The target is the Na-translocating system protein MpsC family protein from Patulibacter sp. DM4.

Target sequence: MAWSPAPRTVARHAPPGLGCERCRVGARTRSGAKEIANGIAQIYKDSYGRGPEAIRVYNVRQDAVLCVLEGTHSAAERTQVEMGEARRVRETRVFVQTGRRASSCDVVAAATNRSVRGYVAGHDPVQDISTEFFLLDPDPAERS

Starting minibinder sequence: MLSPRLERILETTSEAIMEALDAGRIDAAVATRKMALLLEAIIAGLADGDERSGDFEEEIRRILQ

Here is the predicted structure of the unmutated complex.
Amino acid sequence: MAWSPAPRTVARHAPPGLGCERCRVGARTRSGAKEIANGIAQIYKDSYGRGPEAIRVYNVRQDAVLCVLEGTHSAAERTQVEMGEARRVRETRVFVQTGRRASSCDVVAAATNRSVRGYVAGHDPVQDISTEFFLLDPDPAERS
Amino acid sequence: MLSPRLERILETTSEAIMEALDAGRIDAAVATRKMALLLEAIIAGLADGDERSGDFEEEIRRILQ
């Protein structure tokens, strides 16, 4: 078996390769989750010179999107953490995440065809985990 | 990488926050702040190495109030 789709809510059959890990949004996956994962990873690559080693995209009750990114640090950032400057790394990471908010929200809005009404970013420099949360406007078809 | 247990807590708690928003019990600003607190708690749980510690579980409970 050369590949298998990775279902969102059920473990699976995974194809090999990093691209498949970036698409391992299978739990709660909607058709837009790949676009979100790819777009957010590209923003990280553009902003920091490299993308994450892994990204997972979670859809929460169809009205919110949460991205969890791992392995985002550059070599310089890793050195800074090892030197005891983890707080500086965190502050810089969160500053850039916030500064890229519009681009990140645009990725999500394009992938979901819904506007974003809330945004939260976070970063743990010790474990090298970043979070991007997007609260969507209600889906009119679902609420009527 | 999140453990399966931590991933489930993230899913379950975020779903509860969103359910409260959908039911009108909280507004979007409150839901966003609760999500921020949840994400910080998840990060702290990773740092402690024990996702089920009493402090972590109490913080999750507090978020859901």

Every structure and binding outcome here comes from computation rather than experiment.

What is Met1→Asn/Leu10→Gln/Asp22→Asn in the binder likely to do to binding?

Prediction: Likely diminish it, so the starting design remains the parent sequence, the best so far. There, Met1 in the opening loop lies against target Arg56 and Glu70, while on helix 1, Leu10 covers target Leu66 and Asp22 forms a salt bridge with target Arg61. The variant gives up two nonpolar side chains and a charge, and cannot be placed reliably on the target. No single substitution can be blamed.

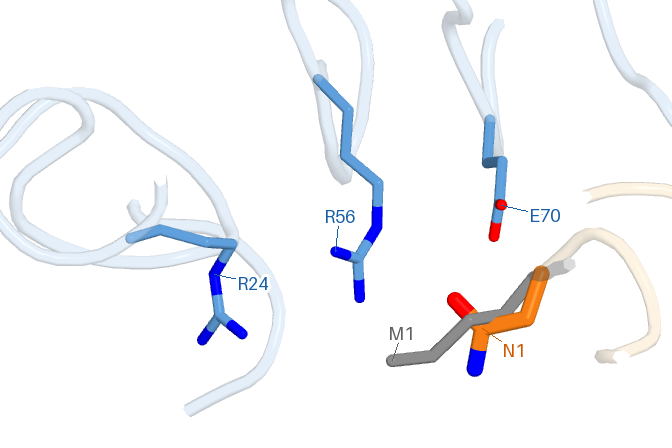
Met1→Asn with target Arg24, Arg56 and Glu70; close-ups show the old side chain in gray, the new in orange and target residues in blue. Throughout, dashed lines are the polar contacts of just the one model drawn; the discussion ignores those that don't recur across predictions.

Does Glu7→Ile/Glu19→Asn/Ala28→Ile leave binding unchanged?

Prediction: No, binding goes down. Glu7 on helix 1 normally pairs with target Arg56 and hydrogen-bonds to Tyr58, neither of which isoleucine can do. Glu19 rests on target Arg61, and Ala28 on helix 2 meets target Arg117. With the variant's position uncertain, the lost polar contacts are only one possible cause.

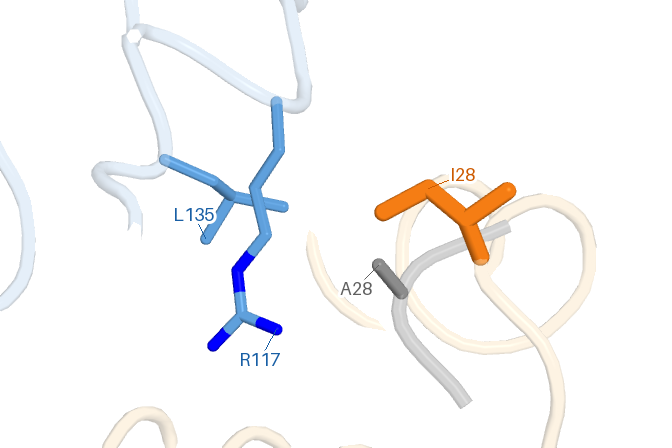
Ala28→Ile with target Arg117 and Leu135.

True or false: Glu15→Ser/Glu19→Phe/Ala36→Val would outperform the parent sequence in binding the target.

Prediction: False, it would underperform. Both glutamates lie against target Arg61, and Ala36 on helix 2 faces target Val120. Removing acids beside an arginine could hurt, as could the bulkier valine, but no dependable model of the complex emerges to show which.

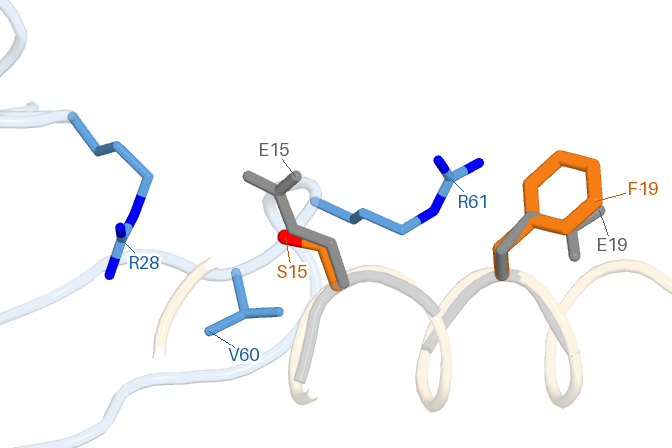
Glu15→Ser/Glu19→Phe with target Arg28, Val60 and Arg61, the variant overlaid on the earlier design's pose.

What is Asp22→Met likely to do to binding?

Prediction: Likely weaken it. Asp22 pairs with target Arg61 but also sits near the like-charged Asp63. Methionine removes both attraction and repulsion, and the binder no longer docks convincingly. The salt bridge seems to be worth more than the repulsion costs.

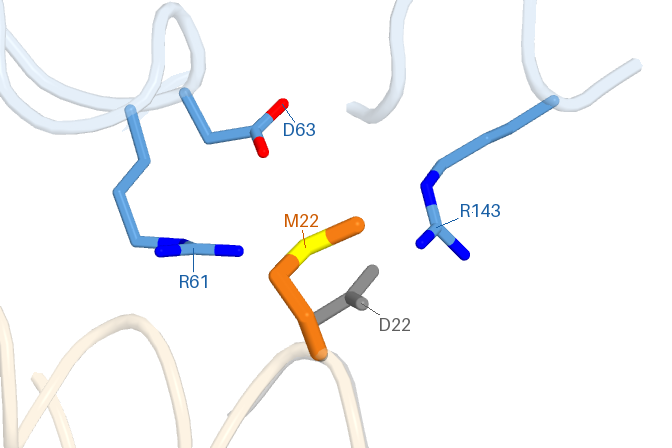
Asp22→Met with target Arg61, Asp63 and Arg143.

Does Ile43→Leu leave binding unchanged?

Prediction: No, binding goes up, and this variant becomes the parent sequence. Ile43 on helix 2 touches only target Asp124, whereas leucine also reaches Gly122, His123 and Ile129. Leucine branches farther from the backbone, which probably lets the same volume fit this stretch of strand better.

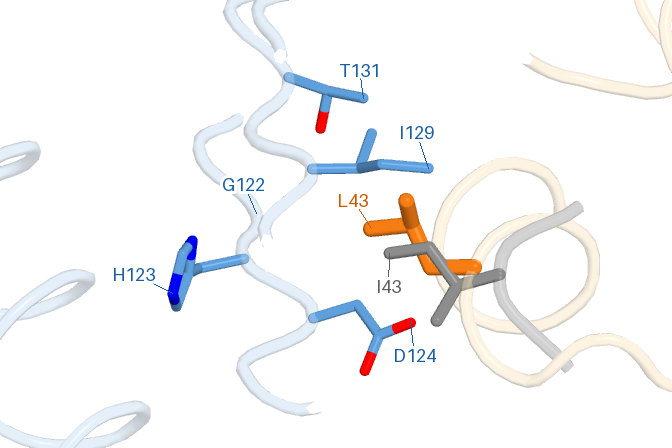
Ile43→Leu with target Gly122, His123, Asp124, Ile129 and Thr131.

True or false: Glu15→Arg would outperform the parent sequence.

Prediction: False, it would bind less well. In this parent, Glu15 makes a salt bridge with target Arg61. Arginine cannot keep that pairing, and the variant finds no well-defined placement. The lost bridge may matter here, though this does not rule out positive charge at position 15 in other settings.

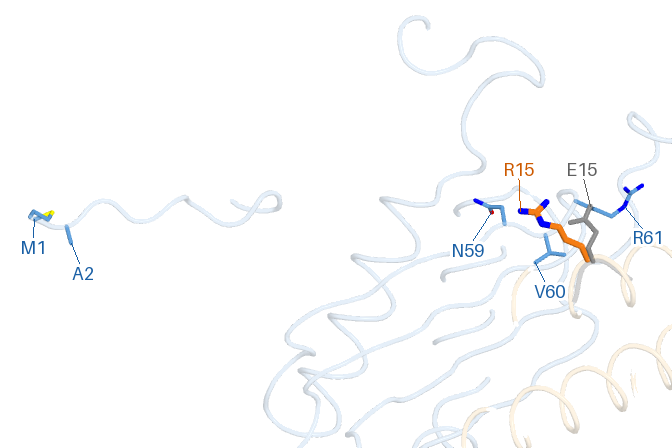
Glu15→Arg with target Met1, Ala2, Asn59, Val60 and Arg61.

What is Met35→Leu likely to do to binding?

Prediction: Likely diminish it sharply. Met35 on helix 2 lies against the ring of target Phe133, and with leucine the bound arrangement becomes uncertain. Both are hydrophobic, so methionine's longer, flexible, unbranched shape is probably what suits this spot.

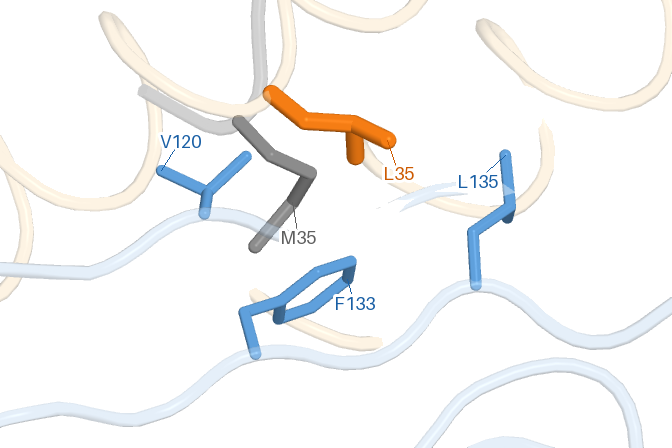
Met35→Leu with target Val120, Phe133 and Leu135.

Does Leu46→Asn leave binding unchanged?

Prediction: No, binding goes up greatly, and Asn46 is carried forward. Leu46 on helix 2 touches target Ile129 in the starting design but has no consistent partner in the current parent. Asparagine hydrogen-bonds to target Asp124. The gain plausibly comes from replacing an idle nonpolar group with a donor beside an acid.

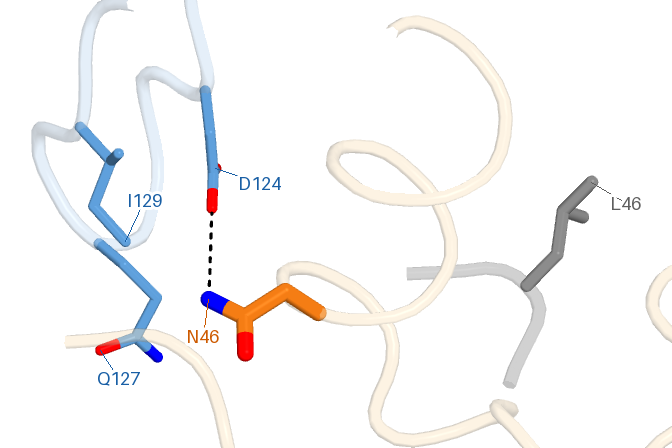
Leu46→Asn with target Asp124, Gln127 and Ile129, the old binder overlaid on the new pose.

True or false: Leu39→Ala would outperform the parent sequence.

Prediction: False, it would fall far short. From the middle of helix 2, Leu39 spans target Leu66, Val120 and Thr131. The alanine variant has no trustworthy bound position, perhaps because a methyl group is too short to fill the space over these strands.

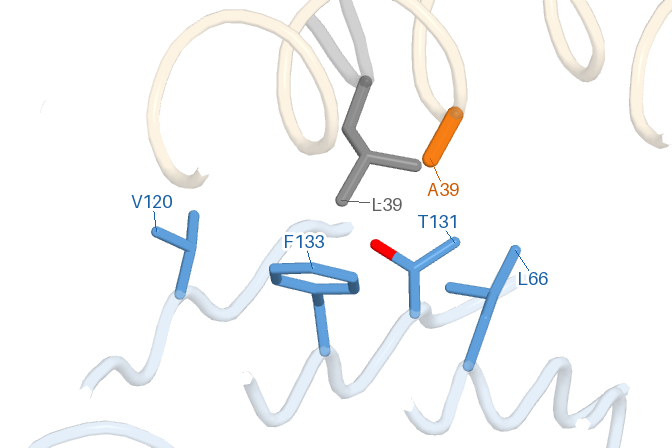
Leu39→Ala with target Leu66, Val120, Thr131 and Phe133.

What is Glu11→Val/Ser14→Ala/Ala47→Ser likely to do to binding?

Prediction: Likely enhance it, and all three join the parent sequence. On helix 1, Val11 settles against target Tyr58, where Glu11 has no steady contact, and Ala14 sits on target Val60, which serine only grazes. On helix 2, Ser47 trades alanine's contact with target Val126 for a hydrogen bond to Asp124.

Binder Leu2 also gains a backbone hydrogen bond to target Glu70, and Glu7 nestles against target Arg56 and Tyr58, while Leu39 loses target Leu66. Each new side chain suits its partner's chemistry, but the credit cannot be divided.

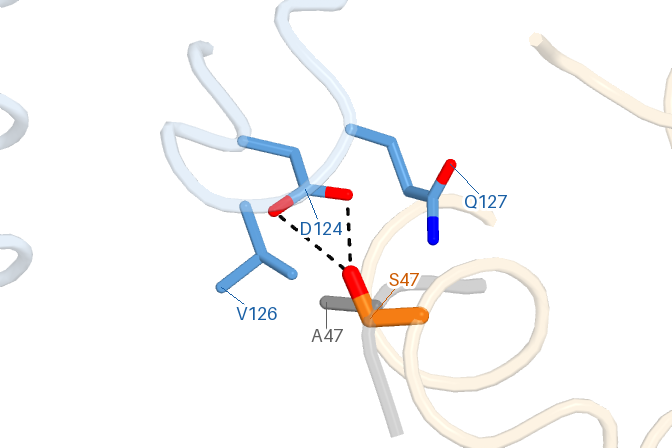
Ala47→Ser with target Asp124, Val126 and Gln127.

Does Leu10→Phe/Glu19→Arg/Ser47→Glu leave binding unchanged?

Prediction: No, binding drops steeply. Phe10 keeps target Leu66 and adds Val60, but Arg19 puts a positive charge beside target Arg61, and Glu47 replaces the hydrogen bond to target Asp124 with a like-charge encounter. Binder Leu2 also loses its hold on target Glu70 and Ile129. The repulsions may outweigh the added packing, though neither is tested alone.

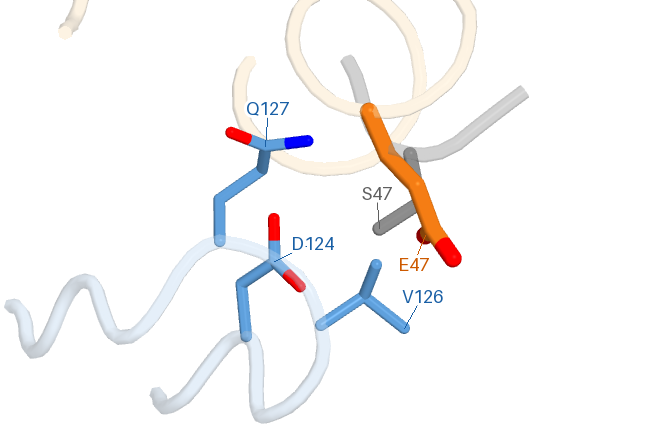
Ser47→Glu with target Asp124, Val126 and Gln127.

True or false: Leu39→Phe would outperform the parent sequence.

Prediction: False, the two would roughly tie, so Leu39 stays. Phenylalanine keeps target Val120 and Thr131 and extends to Leu66, Ala121, Glu132 and Phe133. Binder Glu40 gains a salt bridge with target Arg90, while Ala28 loses target Arg117. The site evidently has room for a ring, but the contacts do not explain why it brings no benefit.

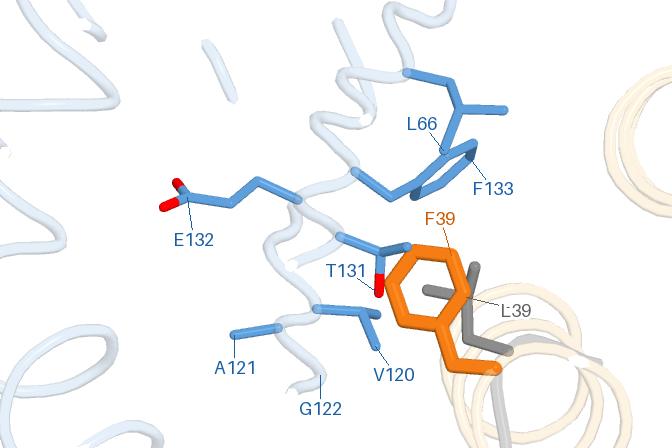
Leu39→Phe with target Leu66, Val120, Ala121, Gly122, Thr131, Glu132 and Phe133.

What is Leu2→Gln/Glu7→Asp/Asn46→Ile likely to do to binding?

Prediction: Likely reduce it greatly. Gln2 loses leucine's backbone hydrogen bond to target Glu70 and only skims Ile129. Asp7 keeps the polar links to target Arg56 and Tyr58 but no longer lies against them, touching Trp3 instead. Asn46, which in this parent merely brushes target Gln127 and Ile129, gives way to an isoleucine with no lasting contact. That echoes the idle Leu46, though any of the three could be responsible.

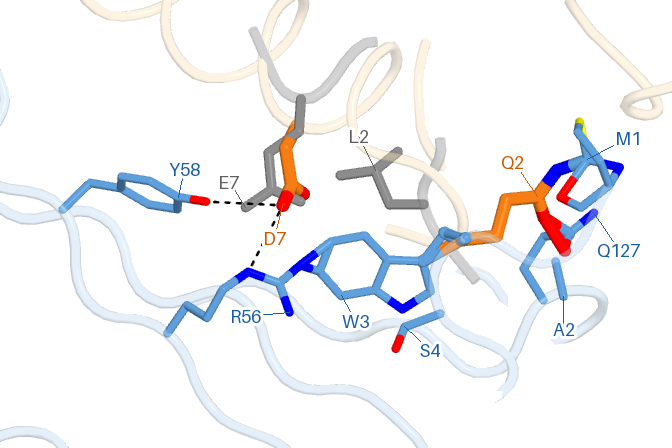
Glu7→Asp/Leu2→Gln with target Met1, Ala2, Trp3, Ser4, Arg56, Tyr58 and Gln127.

Does Leu39→Gln leave binding unchanged?

Prediction: Yes, essentially, and the parent sequence stands. Like leucine, glutamine covers target Val120 and Thr131, and it adds a hydrogen bond to Thr131. Taken with the alanine and phenylalanine variants, this suggests that position 39 needs reach more than a strictly nonpolar side chain.

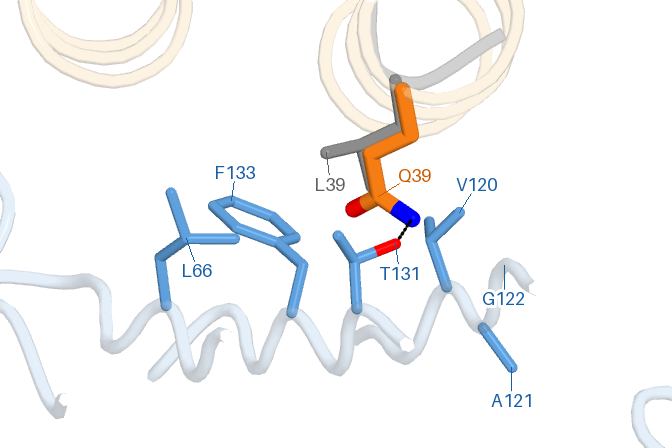
Leu39→Gln with target Leu66, Val120, Ala121, Gly122, Thr131 and Phe133.

True or false: Met1→Ser would outperform the parent sequence.

Prediction: False, they would be about level, and Met1 is retained. In this parent, residue 1 hydrogen-bonds to target Gln127 through its backbone, which serine does too, so the side chain probably matters little. Binder Glu7 loses its packing against target Arg56, and Ala14 against target Val60, without evident cost.

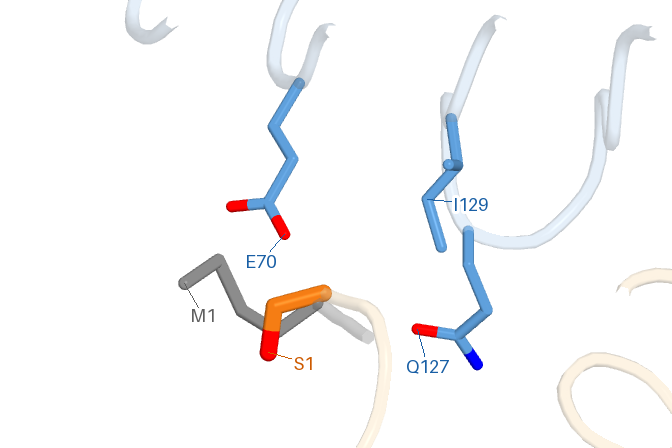
Met1→Ser with target Glu70, Gln127 and Ile129.

What is Ser47→Thr likely to do to binding?

Prediction: Likely next to nothing, so Ser47 stays. Threonine preserves the hydrogen bond to target Asp124 and adds a contact with Val126. The shared hydroxyl appears to matter more than the extra methyl.

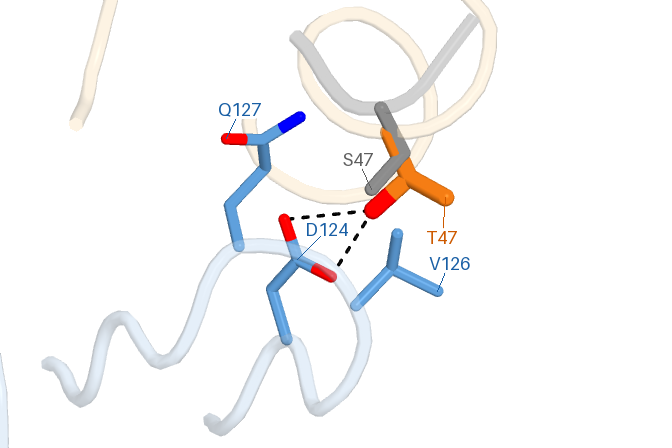
Ser47→Thr with target Asp124, Val126 and Gln127.

Does Leu10→Met/Val11→Ile/Glu15→Lys leave binding unchanged?

Prediction: Yes, more or less, and none is adopted. Met10 still covers target Leu66 and Ile11 still meets target Tyr58, while Lys15 only glances off target Val60 and Arg61. Binder Leu2 loses its bond to target Glu70, and Leu39 regains target Leu66. In this parent, Glu15 lies against Val60 and Arg61 without a salt bridge, which may explain why reversing its charge is tolerated here but not earlier.

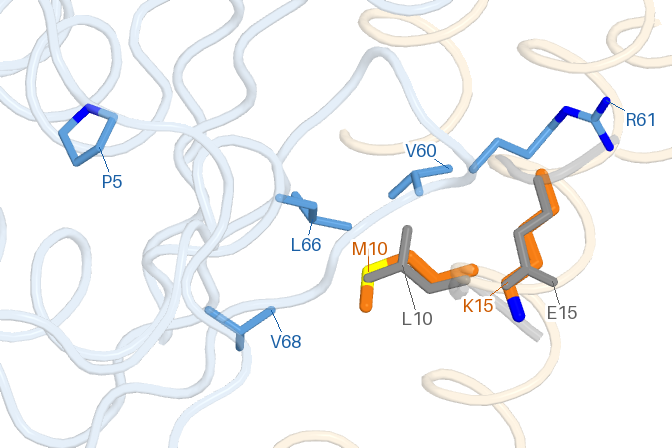
Glu15→Lys/Leu10→Met with target Pro5, Val60, Arg61, Leu66 and Val68.

The best design overall carries Glu11→Val/Ser14→Ala/Ile43→Leu/Leu46→Asn/Ala47→Ser. It is predicted to bind far better than the starting design, with a confidently modelled interface.

Final sequence: MLSPRLERILVTTAEAIMEALDAGRIDAAVATRKMALLLEAILAGNSDGDERSGDFEEEIRRILQ

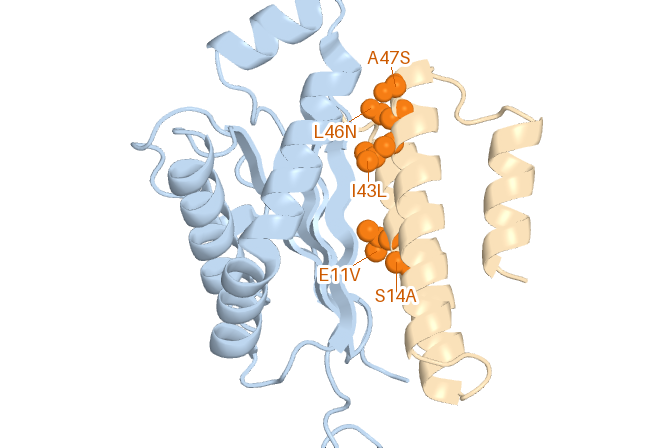
The whole final complex, with the target in pale blue, the binder in pale orange and side chains that differ from the start as orange spheres.

What does this target want from a binder?

The predictions favor two helices laid across the target's strands. On helix 1, they favor nonpolar residues at positions 10, 11 and 14, facing target Leu66, Tyr58 and Val60, with Glu7 and Asp22 pairing with target Arg56 and Arg61. Of these, only Asp22 is tested alone. Binder Met18 and Leu21 also cover target Leu135 in the model but are never varied.

On helix 2, the predictions favor Met35 against target Phe133, a side chain with at least leucine's reach at 39, and leucine over isoleucine at 43. Near target Asp124, they favor neutral polar groups: asparagine at 46 and serine or threonine at 47.

They argue against shrinking residue 39, putting leucine at 35 or removing the acid at 22. Less certainly, because these substitutions come in groups, they disfavor arginine at 19, an acid at 47 and disturbing Leu2's grip on the target. Extra contacts alone do not ensure stronger predicted binding.